# Designing a minibinder, swap by swap

Our target is a SMODS and SLOG-associating 2TM effector domain-containing protein from Cyanobacteriota.

Target sequence: MNDNSTVSETQLNTLRSQIASSLEKAQAQKNALKRKNARYITTNIILSALAALLAGMAGTIGNAQNWKVTCLFAAVCSAGVTVTTKLQTAEQLTEASECVGQLKALKVETVTPTYDLGQVSGKYQQILSEFSAIDI

Starting binder: SPSPEAEAEAEFQIQILTGVIRHATLGIKGYKKEIEANKKDDSEDAKDYVEYNKGKIVKHKAERKKARERIAALQ

Modelled complex:
Amino acid sequence: MNDNSTVSETQLNTLRSQIASSLEKAQAQKNALKRKNARYITTNIILSALAALLAGMAGTIGNAQNWKVTCLFAAVCSAGVTVTTKLQTAEQLTEASECVGQLKALKVETVTPTYDLGQVSGKYQQILSEFSAIDI
Amino acid sequence: SPSPEAEAEAEFQIQILTGVIRHATLGIKGYKKEIEANKKDDSEDAKDYVEYNKGKIVKHKAERKKARERIAALQ
């Protein structure tokens, strides 16, 4: 009699628990990526300011050997910071943010009065397939 | 013998865990492709990226193993 109702509630609770676990993992990855992106921006600003100071010093000293060394150092600092952090962090942060958004929406769907357990479960499977690079 | 309710719950959990295994497998495939694409690049950036992808493979393999163990326990 109440067995069908109990089974549906148990399955819904299992799915909610799984969605919550996945959301926690994805949110943690998103937060880590946000912190890394903030550190990248700060480091890039500091290195750019340092490069500008070194370029100014080269102009004051007026030595061609010192100018070549200063330019090489500034180029190395700028290139090293810009390439790696920007490409990895921005792309990963966008994907993690989308994953978190979809998991949050799905979690809200599980508490609506008109939810369909099969539909919600199918959406969770789609998220698992779409976000293979995100921790779930 | 387990009740029909317990069997239905076990089947539902196996369905979810199968999706978790698929997610981990797809992730591992992707990380291996990224490692292969960058293995000959001697820059420090490429080396760091390769290590990142290797770490993700270890993590996904552990999640896949846990999911497989949970399925075995339900059967």

Every structure and outcome here comes from prediction rather than measurement.

## Trial 1: Y31I

Once Y31I is introduced, the binder is predicted to bind more weakly. Its Tyr31, in helix 1, rests against target Ala133 and hydrogen-bonds to that residue's backbone. Isoleucine has no hydroxyl and hardly reaches Ala133, and salt bridges from binder Lys56 and Lys59 to target Asp135 also disappear. These losses plausibly explain the drop, and the starting sequence remains our working design.

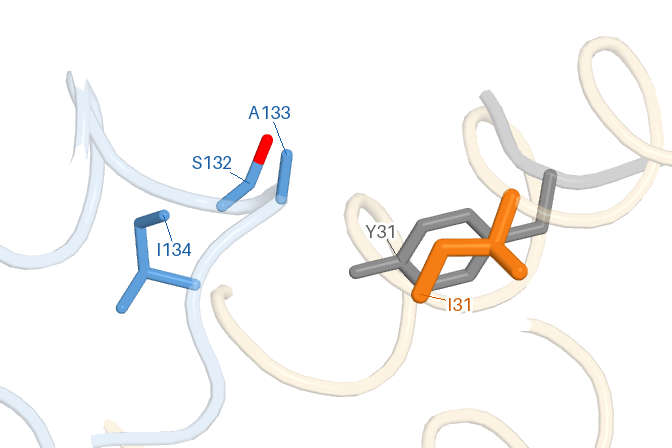
Y31I near target Ala133, with the old side chain gray, the new one orange and target residues blue. The close-ups each come from a single predicted structure, whose polar contacts are dashed; the text follows the consensus of the predictions, so the two can differ.

## Trial 2: K59R

Computed against the working design, K59R is about flat for binding. Binder Lys59, in helix 2, forms a salt bridge with target Asp135, which arginine only grazes. A new hydrogen bond from binder Lys56 to target Gln29 may compensate. We keep lysine.

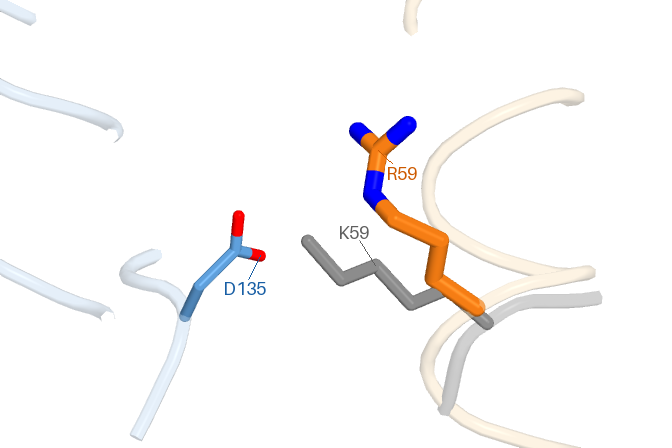
K59R beside target Asp135.

## Trial 3: V20L

With V20L introduced, predicted affinity rises. Binder Val20, in helix 1, only brushes target Gln18 and Leu128. Leucine reaches one carbon farther and settles against Leu128. That hydrophobic contact seems to outweigh binder Ile16 losing touch with target Leu15. Leu20 joins the working design.

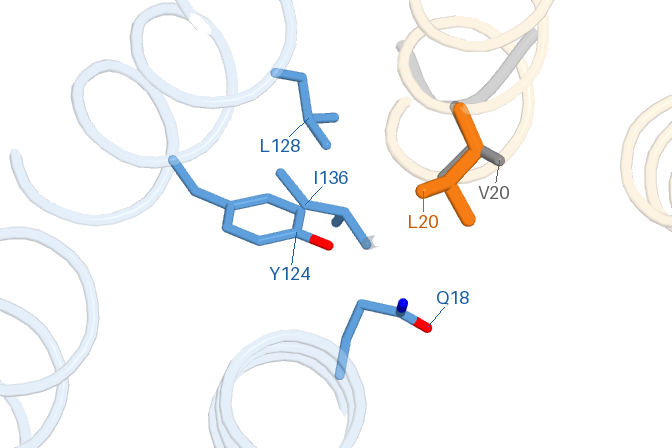
V20L among target Gln18, Tyr124, Leu128 and Ile136.

## Trial 4: H23I

The H23I variant's predicted binding falls far short of the working design's. Binder His23 nestles against target Leu128, Ser132 and Ile136 while hydrogen-bonding to the backbone of Phe131 and Ile134. Isoleucine's side chain cannot make those bonds, which may be why the variant has no reliable placement. Histidine stays.

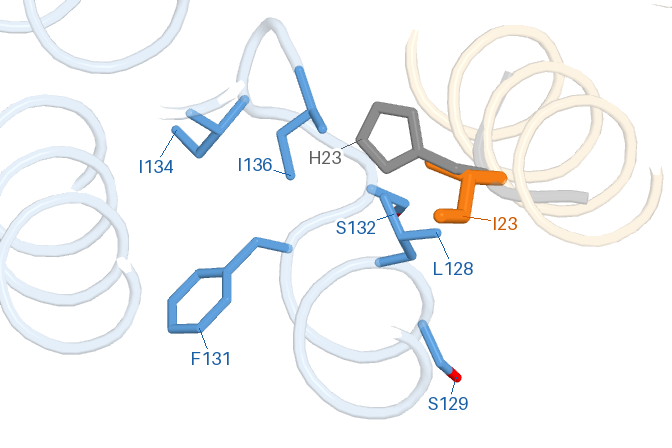
H23I overlaid on the earlier pose, near target Leu128, Phe131 and Ile134.

## Trial 5: E9L+F12L+D45T

Modelled binding after E9L+F12L+D45T is much weaker. In the working design, Glu9 hydrogen-bonds to target Thr14, Phe12 lies against target Gln11, Thr14 and Leu15, and Asp45 hardly meets the target. The variant has no dependable bound structure. Losing the hydrogen bond or the ring could matter, but we cannot separate the swaps, and we keep none.

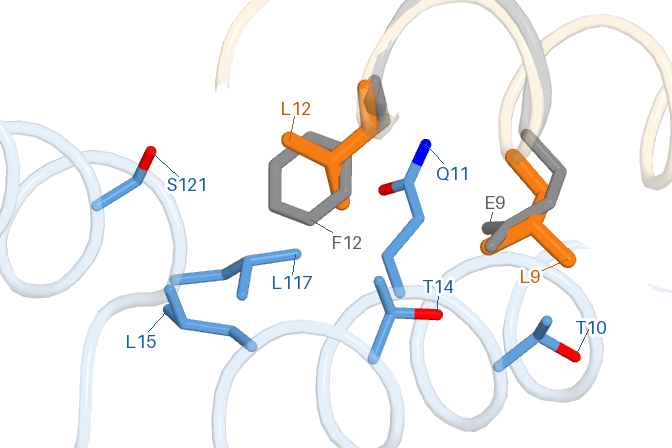
E9L+F12L overlaid on the earlier pose, near target Thr10, Gln11, Thr14 and Leu15.

## Trial 6: K56R

Once K56R is introduced, predicted binding becomes neither tighter nor weaker. At binder position 56, in helix 2, arginine preserves lysine's salt bridge to target Asp135 and adds a hydrogen bond to the backbone of target Ala133. The extra bond brings no clear benefit, so lysine stays.

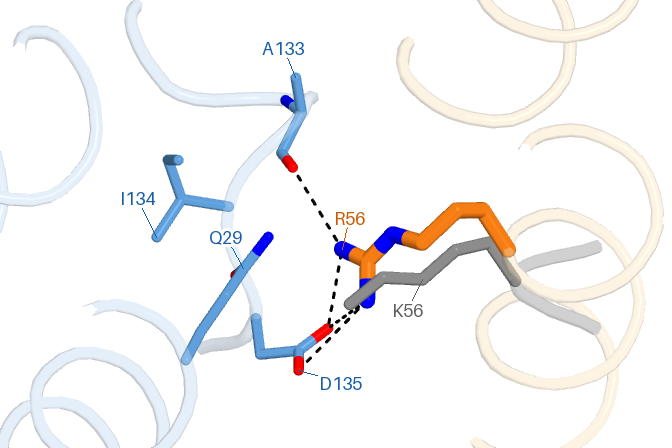
K56R near target Ala133 and Asp135.

## Trial 7: E5A

With E5A introduced, computed affinity holds steady. Binder Glu5, at the start of helix 1, leans on target Val7, and the shorter alanine nearly lets go. That contact apparently contributes little. The working design is unchanged.

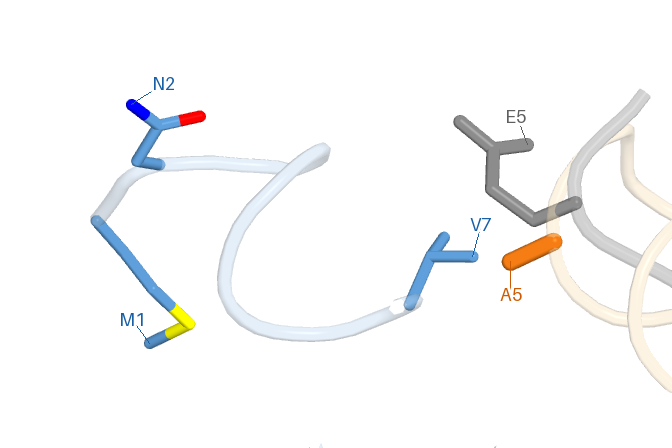
E5A near target Met1, Asn2 and Val7.

## Trial 8: E5D+K56R+K59R

In predicted binding, E5D+K56R+K59R underperforms the working design. Both arginines retain the lysines' salt bridges to target Asp135. Binder Asp5 still contacts target Val7, but sits close to the negative charge of target Asp3. Repulsion there is one possible cause, and crowding of the arginines, each tolerated alone, is another. We drop all three.

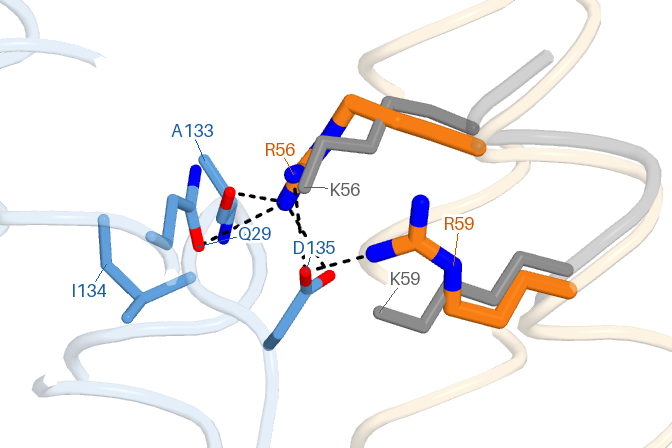
K56R+K59R around target Ala133 and Asp135.

## Trial 9: I16Y

Binding after I16Y is predicted to be much weaker. Binder Ile16, in helix 1, sits against target Gln18. Tyrosine keeps that contact and adds target Tyr124, so the contacts alone don't explain the loss. Perhaps the large ring fits awkwardly. We retain isoleucine.

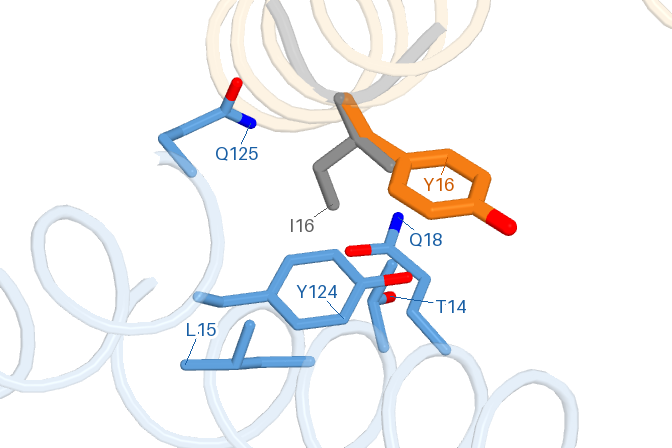
I16Y near target Gln18 and Tyr124.

## Trial 10: S3D

Computed against the working design, S3D leaves binding about level. Position 3 lies in the binder's opening loop, where neither serine nor aspartate makes lasting contact with the target, so the added charge probably has little to act on. Serine stays.

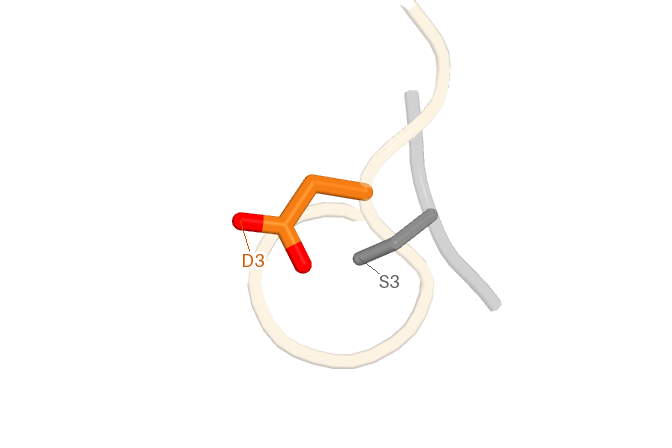
S3D, with no target residue near enough to draw.

## Trial 11: G27L

With G27L introduced, predicted affinity falls sharply. Binder Gly27, a helical turn beyond His23, just skims target Ser132. With leucine, no convincing complex emerges. Glycine has no side chain, so it may allow a close approach that leucine blocks. We keep glycine.

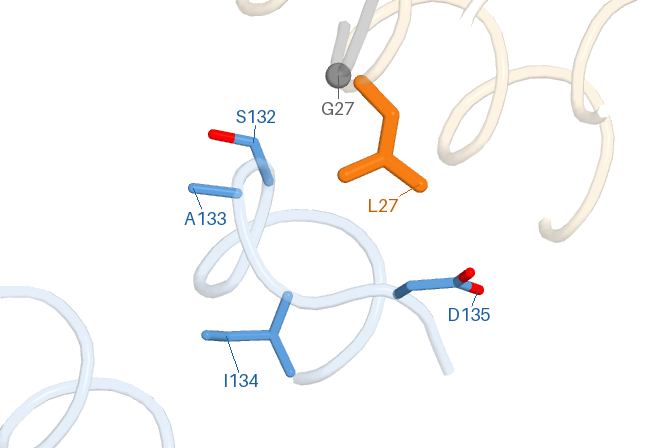
G27L beside target Ser132 through Asp135.

## Trial 12: H23R

The H23R variant's modelled binding lags far behind the working design's, and its position on the target is uncertain. Arginine can donate hydrogen bonds, yet it fares poorly, as isoleucine does. Binder His23 likely depends on its compact ring to fit beside target Leu128 and Ile136 while bonding to the backbone. We reject the swap.

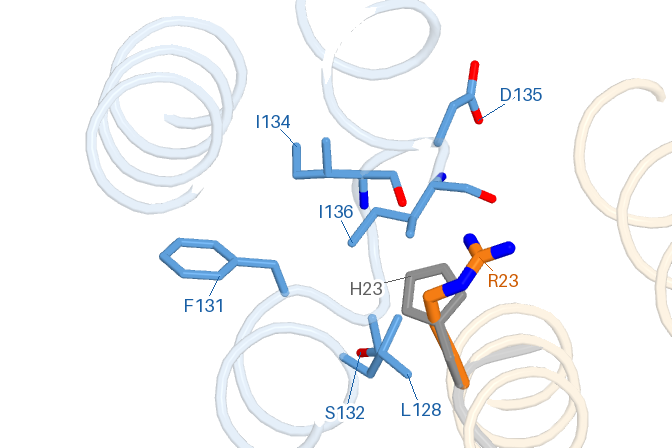
H23R overlaid on the earlier pose, near target Leu128, Phe131, Ile134 and Ile136.

## Trial 13: F12H

Predicted binding after F12H is much weaker. Binder Phe12 covers target Gln11, Thr14 and Leu15, whereas the histidine variant cannot be placed reliably. A smaller, more polar ring is presumably a poor partner for the nonpolar parts of those residues. Phenylalanine stays.

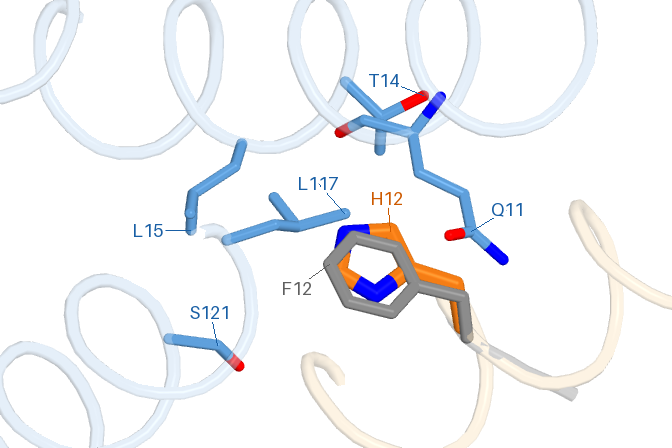
F12H overlaid on the earlier pose, near target Gln11, Thr14 and Leu15.

## Trial 14: L26S

Once L26S is introduced, the binder is expected to hold about as tightly as before. Its Leu26, in helix 1, only grazes target Ser129 and Ser132, so there is probably little packing to lose. Serine still brushes Ser132, and binder Tyr52 gains a hydrogen bond to target Gln29. We keep leucine.

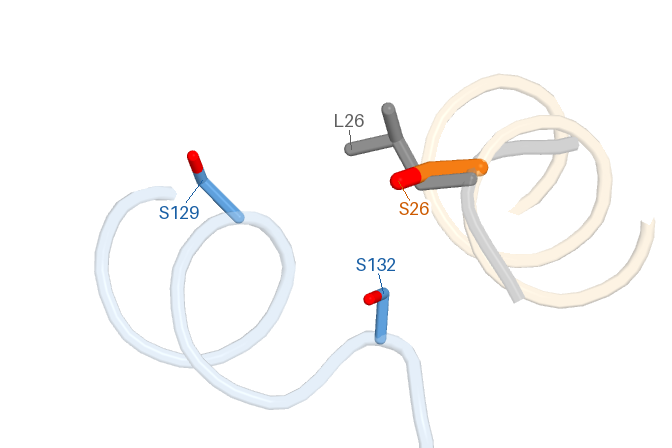
L26S near target Ser129 and Ser132.

## Trial 15: Y31I+K40D+H60S

Computed against the working design, Y31I+K40D+H60S is positive for binding. Yet none of the new residues steadily touches the target. Binder Tyr31's hold on target Ala133 goes, as does binder His60's faint contact with target Ser132 and Asp135, and loop position 40 has no lasting contact to lose.

So we look elsewhere. Binder Asp48 gains a salt bridge to target Lys36, binder Tyr49 hydrogen-bonds to target Gln92, and binder Lys56 trades its bridge to target Asp135 for a hydrogen bond to the Ala133 backbone. Helix 2 may be settling differently. Y31I alone is unfavorable in trial 1, and no single swap can take the credit. All three enter the working design.

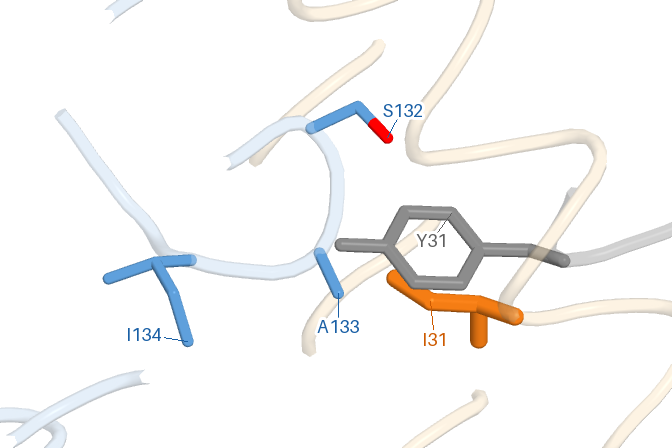
Y31I near target Ser132, Ala133 and Ile134.

## Trial 16: L20S+A37S+K56L

With L20S+A37S+K56L introduced, modelled affinity drops steeply, and no trustworthy pose remains. The swaps remove the binder leucine that meets target Leu128 and the lysine that bonds to target Ala133. Binder Ala37 only skirts target Thr84 and Gln88, so the other two are likelier causes, though neither is isolated. We keep none.

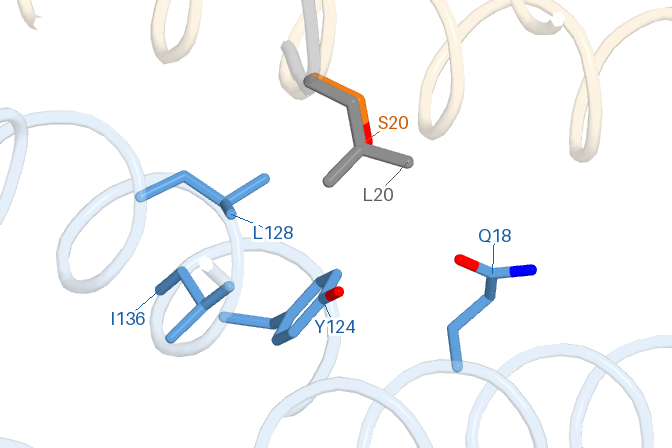
L20S among target Gln18, Tyr124, Leu128 and Ile136.

## Trial 17: K56R

Predicted binding after K56R is stronger. Binder Arg56 keeps lysine's hydrogen bond to the backbone of target Ala133 and adds a salt bridge to target Asp135, while binder Lys59 loses its own. Arginine's broad charged group can serve both partners. Why the difference from trial 6? Possibly because Lys56 already has the bridge there, whereas here arginine restores it. We carry Arg56 forward.

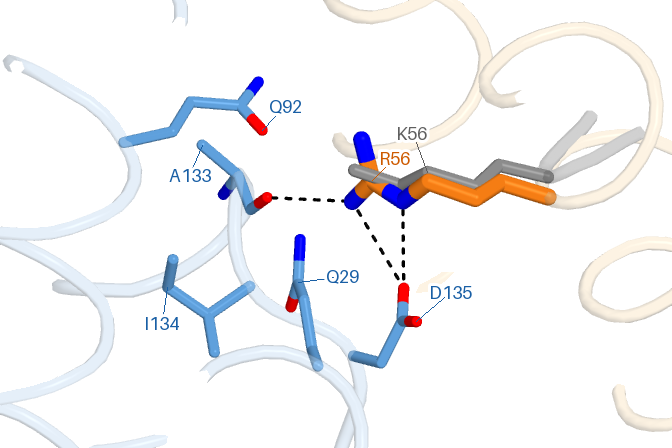
K56R near target Gln29, Ala133 and Asp135.

## Trial 18: F12H

In computed binding, the F12H variant trails the working design by a wide margin. Binder Phe12 now contacts target Ser121 as well as Gln11, Thr14 and Leu15, and histidine again leaves the complex uncertain. The gains elsewhere apparently cannot replace this packing, so phenylalanine stays.

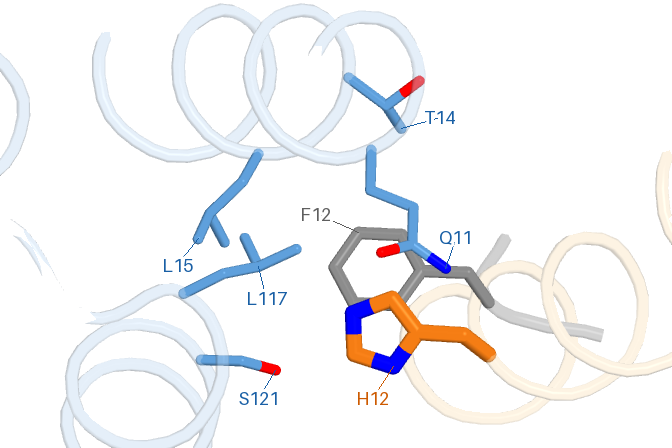
F12H near target Gln11, Thr14, Leu15 and Ser121.

## What this target wants

The best design comes from trial 17 and carries V20L+Y31I+K40D+K56R+H60S. Its interface is confidently modelled, and its predicted binding is far better than the starting binder's.

Final sequence: SPSPEAEAEAEFQIQILTGLIRHATLGIKGIKKEIEANKDDDSEDAKDYVEYNKGRIVKSKAERKKARERIAALQ

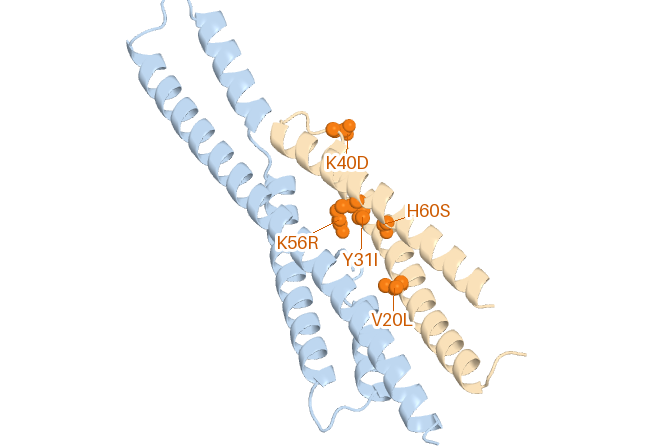
The final complex, with the target pale blue, the binder pale orange and side chains changed from the start as orange spheres.

Along binder helix 1, the predictions favor a large nonpolar ring at position 12 against target Leu15, leucine at 20 to reach target Leu128, and histidine at 23 to combine packing with hydrogen bonds to the target's backbone.

On helix 2, they favor complementary charge. In the final setting, arginine is preferred at 56, facing target Ala133 and Asp135. Binder Asp45 and Asp48 pair with target Arg39, Asp48 also with target Lys36, and binder Glu63 with target Lys25, while binder Tyr49 and Tyr52 add packing. None of these acids or tyrosines is tested alone.

The predictions argue against replacing binder Phe12 or His23, putting tyrosine at 16, or adding bulk at 27. Positions 3, 5 and 26 each tolerate the single swap tried. And because the same swap can fare differently as its surroundings change, it can be worth trying again.